Our target today is an NAD(P)(+)--arginine ADP-ribosyltransferase from a monotreme, the egg-laying branch of the mammals. Enzymes of this family transfer ADP-ribose from NAD onto arginine side chains. The sequence we work with may be one domain of the protein.

Target sequence: MGQPCVVMIAALWVQILLQTPQVVGQQIEMTMQYHAFDDQYKGCENDMDSIAPQLLQDEMRNNALLNESWGTAEKKWQNETKKKVSPLPSGFKDEYGIAVVMYTNDKIHLDFNLAVRTNGTSVEYYKNNFRYKAFHFYLTRALQLLPKVKCTMQLFRGSKEEFYHRGMGPMRLGRFGSTSKNRSVSETFGTSTFYTIYTSLGVDIQNFSFHEYQREVLIPVNEVFNITPGKEKGHFILNSRKTLACFNCAYKGNEKDATCSSDGKNATWSSDEKDALCSAEHPA

The binder is a small helical protein of 89 residues, and this is where it starts.

Starting binder: MSEFDRLKARLKELLAQFDAAYDAGDRAAADRLSDEISALIREIQEGADPEQRDRLSTMAELLFELRNQGMQSDRIVRMLRDAFADFFR

Predicted structure:
Amino acid sequence: MGQPCVVMIAALWVQILLQTPQVVGQQIEMTMQYHAFDDQYKGCENDMDSIAPQLLQDEMRNNALLNESWGTAEKKWQNETKKKVSPLPSGFKDEYGIAVVMYTNDKIHLDFNLAVRTNGTSVEYYKNNFRYKAFHFYLTRALQLLPKVKCTMQLFRGSKEEFYHRGMGPMRLGRFGSTSKNRSVSETFGTSTFYTIYTSLGVDIQNFSFHEYQREVLIPVNEVFNITPGKEKGHFILNSRKTLACFNCAYKGNEKDATCSSDGKNATWSSDEKDALCSAEHPA
Amino acid sequence: MSEFDRLKARLKELLAQFDAAYDAGDRAAADRLSDEISALIREIQEGADPEQRDRLSTMAELLFELRNQGMQSDRIVRMLRDAFADFFR
Repeated sequence: MGQPCVVMIAALWVQILLQTPQVVGQQIEMTMQYHAFDDQYKGCENDMDSIAPQLLQDEMRNNALLNESWGTAEKKWQNETKKKVSPLPSGFKDEYGIAVVMYTNDKIHLDFNLAVRTNGTSVEYYKNNFRYKAFHFYLTRALQLLPKVKCTMQLFRGSKEEFYHRGMGPMRLGRFGSTSKNRSVSETFGTSTFYTIYTSLGVDIQNFSFHEYQREVLIPVNEVFNITPGKEKGHFILNSRKTLACFNCAYKGNEKDATCSSDGKNATWSSDEKDALCSAEHPA
Repeated sequence: MSEFDRLKARLKELLAQFDAAYDAGDRAAADRLSDEISALIREIQEGADPEQRDRLSTMAELLFELRNQGMQSDRIVRMLRDAFADFFR
């Protein structure tokens, strides 16, 4: 009976492993993210350009990670990247390029995007708690001035987070959204959720990046997507739909858009002038 | 008391237990509570309005990122506490 005991023990181990309850991962609903800080600085670009250098110095003084990351990005920009990405659009400033380079630094973009996702509850909360005001301004301006990818371009984003969506409707990423033209690169970031994305506002930042092999395209906070399920579990298709910015010139004291702060009853946006920003449909 | 109100009251209880576990340095308890809180958040979202779903989604993401930091990030916990206060305001 020794052989049956050994087989029973091995079979028991397999049975235990096979019958282990599915671990319920932490699931995150895909929503419009009305509390993400999405300021587009429309009409205050010059004022913010005047303010931002001192604001950056103040923020760096109180944030060693920002201070070190900016310095590293500035060196890369001046020594290498500026020449590689020239000619630049009219009005493009060095600080805008440095911000794109800094965003691709592994050390800072997570903390930055968590702040973006959480610090847009109100103008008051932003002013008192958001520690990346200059960085957000410079990065936003860079993405506004740089050429956009074609909205028919297929982009990929993988995540270790388990996202889900309640039906089909609009959503925003609630952060600056990193994507790759290369599916296998995106898979290295996880496949608990996997997106195929068609963006109208995404900017190819590969040549700015510390990680050029990632072939990164960066999506700004204000892009709204329609979401549909893909062919596989955990796969979603995001198609560009419109823009939404709940904040505009908040540093200057402008109030948060009322449709974004109260009750959230505006889930079905009618496109204003923008546009089914990408008219092509793409099946899963 | 509505089912939605009952679930919100339960969430408040779990969040208080999470705060106590985190402050005591009990990372294993904080981790188990974060799973219970995340599951409850998903349940509450089924009856929540769009703004409440946004706020609950933010809490869920902060819990996920805290786990990525080994249940050890005072910065993320502060963000989570601010999200709690905002949701129950």

Everything I say about structure or binding comes from a model's predictions; none of it has been measured at the bench.

The site has two main parts. One is a loop running from about Val24 to His35 of the target, rich in polar groups and exposed backbone. The other is a helix carrying Leu110, Asp111, Leu114, Ala115, Arg117 and Thr118, with Thr121 and Tyr125 just beyond it. Around the edge sit Lys160, Glu161, Tyr164 and Arg166, so charge of both signs is close by.

The binder meets this with three helices. Helix 2 brings Ser34, Arg42, Gln45 and Glu46 to the loop and to Tyr164 and Arg166. Helix 3 runs through the middle, from Glu51 to Glu65. Helix 4 lays Arg75, Ile76, Met79 and Asp82 along the target's helix. We change one residue at a time, always on the best design so far, which I'll call the parent.

We begin on helix 3 with L62R. Were the binder to take on this edit, the predicted result would be a large loss of binding. In the parent, the binder's Leu62 rests against target Thr118. With arginine there, the model no longer settles on a reliable placement, so we have no new contacts to read. A likely reason is charge: a long, positive side chain replaces a greasy one near the target's own Arg117. The parent stays.

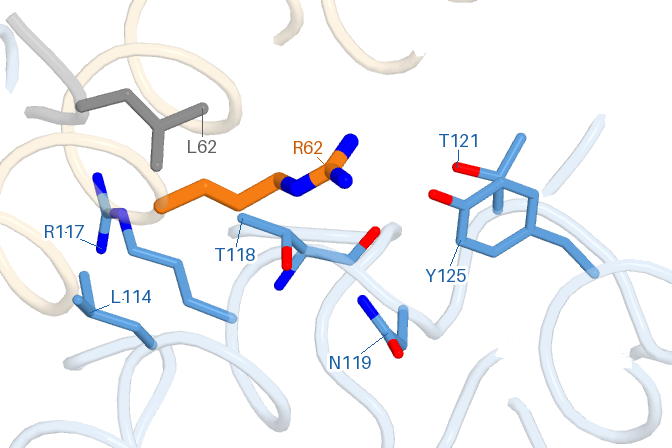
L62R, with the variant laid onto the parent's pose: the old side chain is gray, the new one orange, and target residues including Arg117, Thr118 and Thr121 are blue. Throughout, dashed lines are the polar contacts of just the one model drawn; the discussion ignores those that don't recur across predictions.

One residue along is L63M. Within the binding region of the binder, this edit is predicted to have a neutral influence on binding. The binder's Leu63 has only a marginal contact with target Gln26, and Met63 has no lasting one. Nearby, Ser34 loses its hydrogen bonds to Gln26 and Ser38 its packing there, while the backbone of Gln45 gains a bond to target Arg166. Swapping one greasy side chain for another probably changes little at a spot that gives the target so little. We keep the parent.

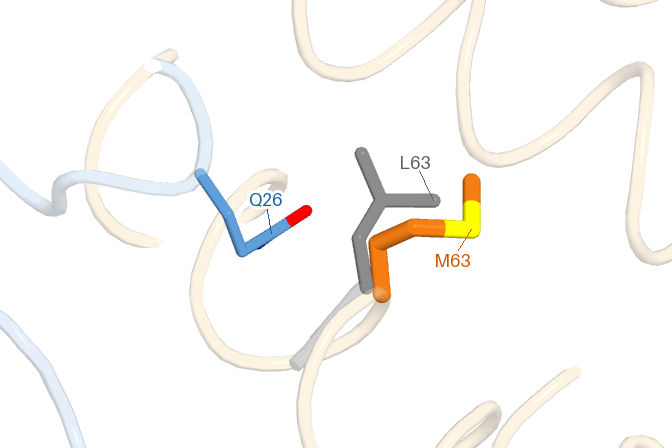
L63M beside target Gln26.

Next comes F64I, still on helix 3. Predicted engagement of the target by this variant wanes, and by a large margin. The binder's Phe64 covers target Lys160 and Glu161, and its backbone hydrogen-bonds to Gln26. Ile64 still touches Glu161, and reaches Gln26 and Ile28, but its contact with Lys160 and that backbone bond are gone. Ser34 also loses its bonds to Gln26. The smaller side chain, with no aromatic ring, probably covers this charged patch less well, though the contacts alone don't account for so steep a drop. The parent carries on.

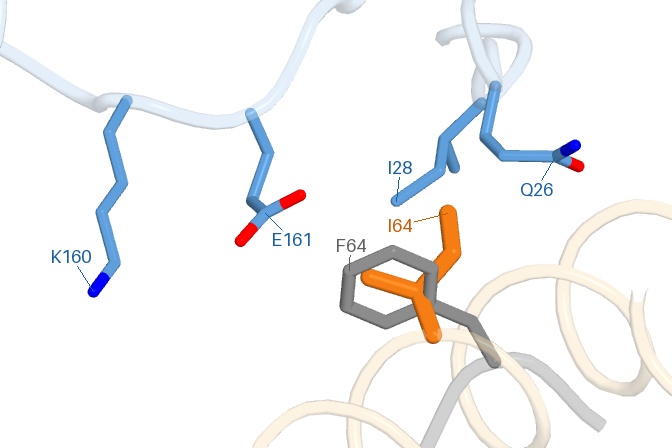
F64I against target Gln26, Ile28, Lys160 and Glu161.

Now over to helix 4, for D82V. Per the model, binding after this edit, relative to the parent, moves neither up nor down. The binder's Asp82 hydrogen-bonds to target Tyr125 and packs against it. Val82 can't make that bond, but it keeps the packing. Meanwhile the binder's Asp86 picks up a hydrogen bond to Thr121, and Ser34 loses its bonds to Gln26. Perhaps the greasy contact with the tyrosine ring makes up for the lost polar one. The parent is unchanged.

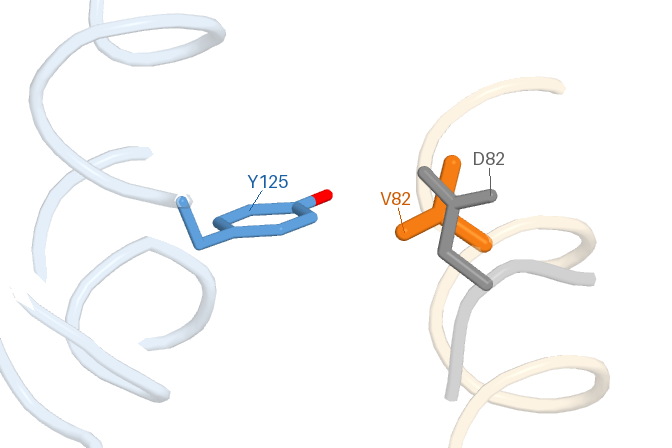
D82V next to target Tyr125.

On helix 2 we try R42I. In terms of predicted binding, it is neither a gain nor a loss relative to the parent. The binder's Arg42 hydrogen-bonds to target Gln27 and lies against Gln27 and Tyr164. Ile42 gives up the side-chain bond but stays against both residues, and its backbone now bonds to Arg166. The shared feature is the packing, which may be what matters most here. The parent remains in place.

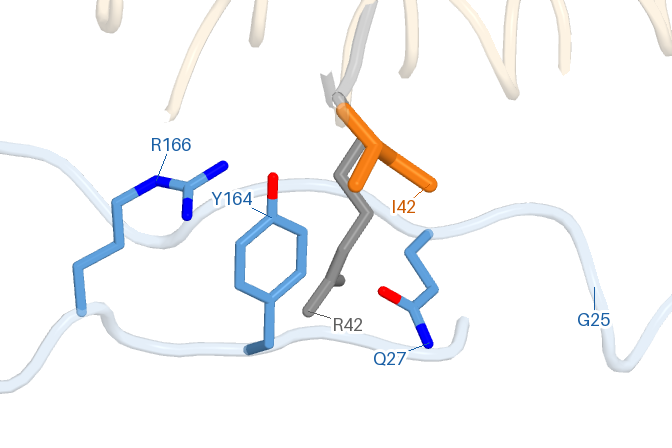
R42I near target Gly25, Gln27, Tyr164 and Arg166.

Back to helix 3, and S57Y. Were the binder to take on this edit, the model would expect a severe loss of binding. The binder's Ser57 is small and busy: its side chain hydrogen-bonds to the backbone of target Glu29 and to the side chains of Gln33 and Arg117. With tyrosine, the model can't commit to a way of docking. The simplest inference is size, since a large ring has to fit where a very small side chain sat. This one is not carried forward.

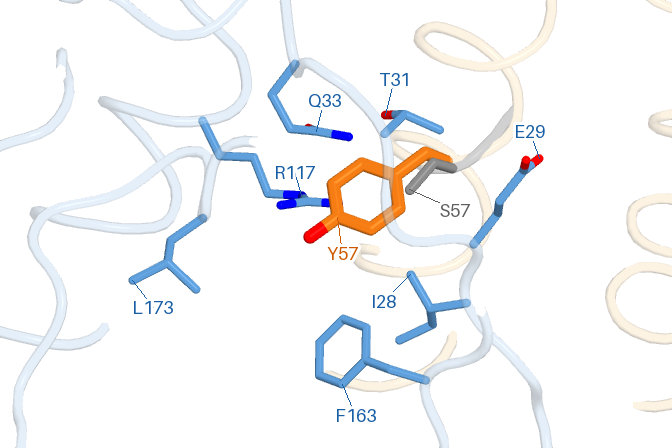
S57Y, with the variant laid onto the parent's pose, among target residues including Glu29, Gln33, Arg117 and Phe163.

At the far end of that helix is E65R, a full reversal of charge. Within the binding region, it is predicted to be neutral for binding to the target. The binder's Glu65 packs against target Leu114, with the like charge of Glu161 close by. Arg65 keeps the leucine contact and escapes that repulsion, but now has Arg175 for a neighbor, also of like charge. Elsewhere, Glu61 gains a salt bridge to Arg175, while Arg53 loses its packing on Glu29 and Ile76 its packing on Leu114. One awkward charge pairing seems to replace another. The parent holds.

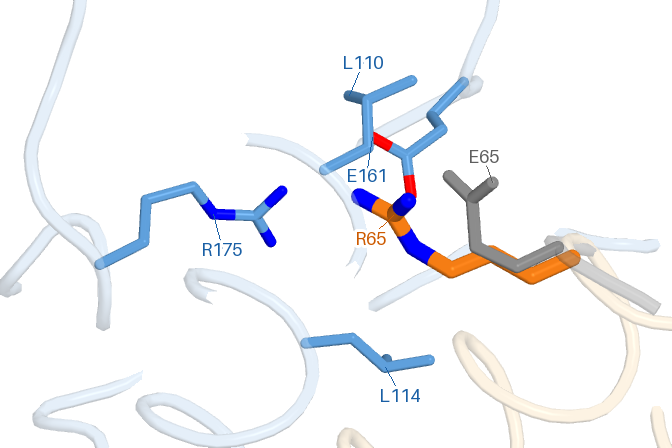
E65R near target Leu110, Leu114, Glu161 and Arg175.

We return to position 63, this time with L63K. Predicted engagement of the target by this variant falls away dramatically. Remember that leucine here makes very little contact with the target, and that methionine was tolerated. With lysine, the model finds no dependable arrangement of the two proteins. The target contacts don't explain that. A reasonable guess is that this position needs a greasy side chain, perhaps to keep the binder's own helices together, and a charge spoils it. We stay with the parent.

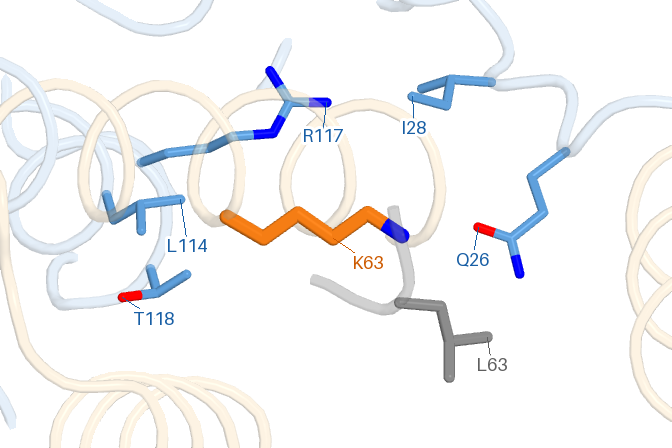
L63K, with the variant laid onto the parent's pose, near target Gln26, Ile28, Leu114, Arg117 and Thr118.

E46R is another charge reversal, on helix 2. Per the model, binding after it holds level with the parent. The binder's Glu46 packs against target Arg166 and bonds to it through its backbone. Arg46 keeps the packing and loses the backbone bond. You might expect glutamate to be the better partner for an arginine, but the parent shows no salt bridge here, so there may be little charge attraction to lose. Glu61 also drops its contact with Ile28, and Asp54 gains one with Tyr34. The parent is retained.

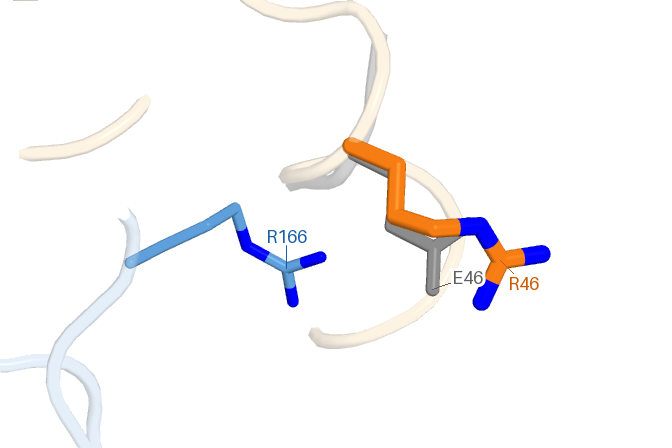
E46R facing target Arg166.

Position 82 comes round again, now with D82H. In terms of predicted binding, this is an improvement over the parent. The binder's His82 still packs against target Tyr125, but also reaches Thr121, with both packing and a hydrogen bond. Around it, Glu65 now touches Leu110 and Asp86 touches Thr121. Valine offered packing alone and came out level; histidine combines an aromatic ring with a polar group, which probably suits a threonine beside a tyrosine. D82H becomes the new parent.

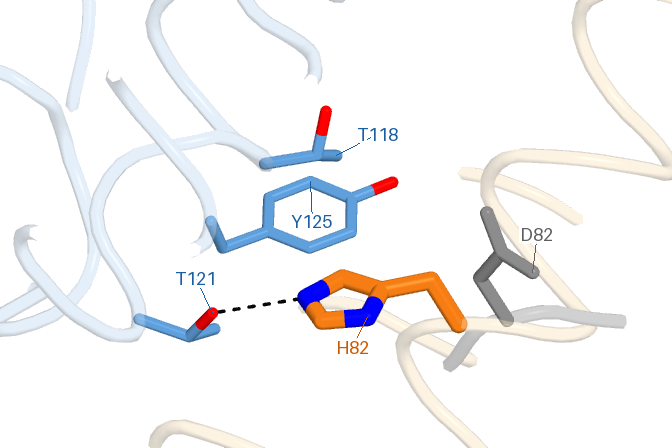
D82H with target Thr118, Thr121 and Tyr125.

On that parent, we test D54S in helix 3. Were the binder to take on this edit, the predicted result would be a further improvement in binding. The binder's Asp54 hydrogen-bonds to target Thr31 and to the backbone of Gln33 and Tyr34. Ser54 keeps the bonds to Thr31 and to the backbone of Gln33, and lets go of Tyr34. So the edited residue itself makes fewer contacts. The gains are nearby: Glu51 now bonds to and packs on His35, and Asp35 bonds to Gln26, although Ser57 loses its bond to Gln33. Perhaps the smaller, uncharged serine lets the neighbors settle closer. This variant is the parent from here, carrying D82H/D54S.

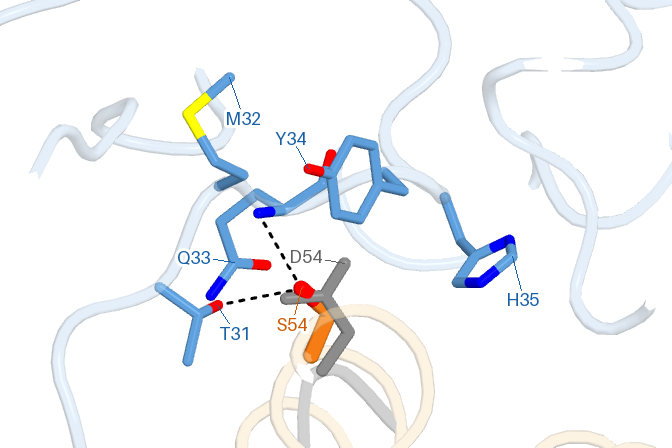
D54S at the target loop, with Thr31, Met32, Gln33, Tyr34 and His35.

Q45N shortens a side chain on helix 2. Within the binding region, it is predicted to disfavor binding strongly. The binder's Gln45 packs on target Glu29 and hydrogen-bonds to Tyr164. Asparagine carries the same chemical group on a shorter arm, yet the model loses its grip on the pose altogether. Reduced reach is the likely reason, though the collapse is larger than two contacts would suggest. The parent stands.

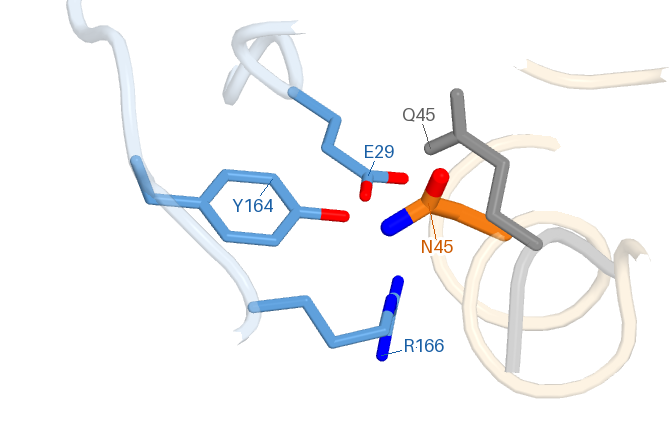
Q45N, with the variant laid onto the parent's pose, near target Glu29, Tyr164 and Arg166.

A60S is about as gentle as an edit gets. Predicted engagement of the target persists unchanged. The binder's Ala60 sits against target Ile28, and so does Ser60, with no other contact shifting. The two side chains are close in size, and the added hydroxyl finds no partner on the target. We keep alanine and the same parent.

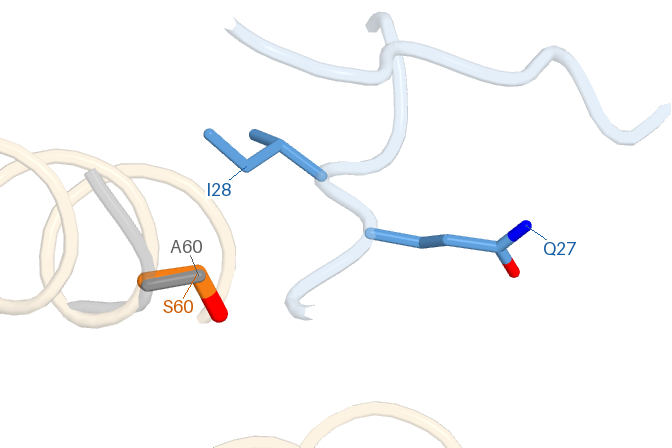
A60S against target Gln27 and Ile28.

On helix 4, we look at M79F. Per the model, binding after this edit, relative to the parent, moves clearly downward. The binder's Met79 packs on target Leu114 and Ala115. Phe79 keeps both and adds Thr118, so locally it looks richer. But Leu62 loses its own contact with Thr118, Ala60 leaves Ile28, and Arg42 leaves Gln27. Glu61 does gain a salt bridge to Arg175, which evidently isn't enough. The bulkier ring may be pushing its neighbors aside. The parent is kept.

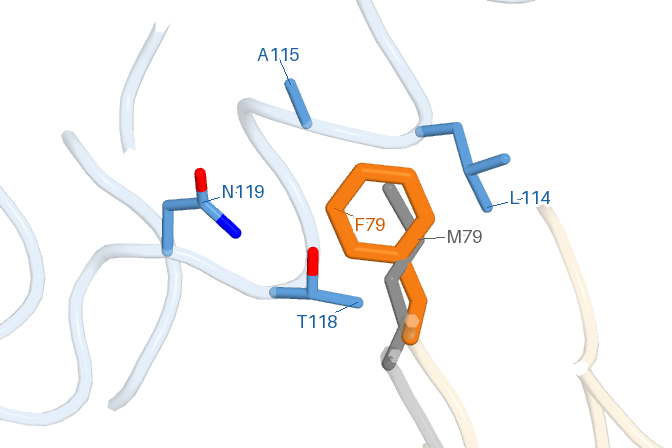
M79F over target Leu114, Ala115, Thr118 and Asn119.

That leaves D82H/D54S as the best design overall, predicted to bind far better than the starting one.

Best design: MSEFDRLKARLKELLAQFDAAYDAGDRAAADRLSDEISALIREIQEGADPEQRSRLSTMAELLFELRNQGMQSDRIVRMLRHAFADFFR

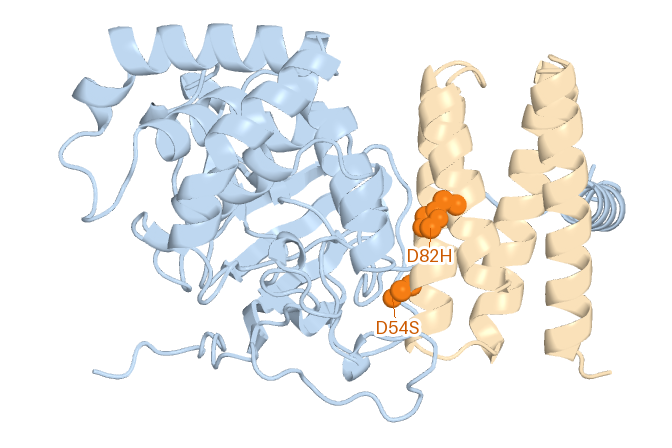
The whole complex of the D82H/D54S design, with the target pale blue, the binder pale orange, and the two changed side chains as orange spheres.

So what does this target want from a binder? Here is what the predictions favor.

Along the target's helix, they favor greasy side chains of the right size: leucine at 62 over Thr118, and methionine rather than phenylalanine at 79 over Leu114 and Ala115. At 82, by Thr121 and Tyr125, they favor histidine over either aspartate or valine.

Facing the loop, they favor small polar side chains that can bond to it: serine at 57 and serine at 54. Glutamine at 45 appears to need its full length, and phenylalanine at 64 its ring. Position 63 should stay greasy, even though it hardly meets the target.

Other places are forgiving. Positions 42, 46, 60 and 65 each accepted the one change tried, including two charge reversals, so they may be free for other uses.

What to avoid is a positive charge at 62 or 63, bulk at 57 or 79, and judging an edit by its own contacts alone. D54S made fewer and was predicted better; M79F made more and was predicted worse.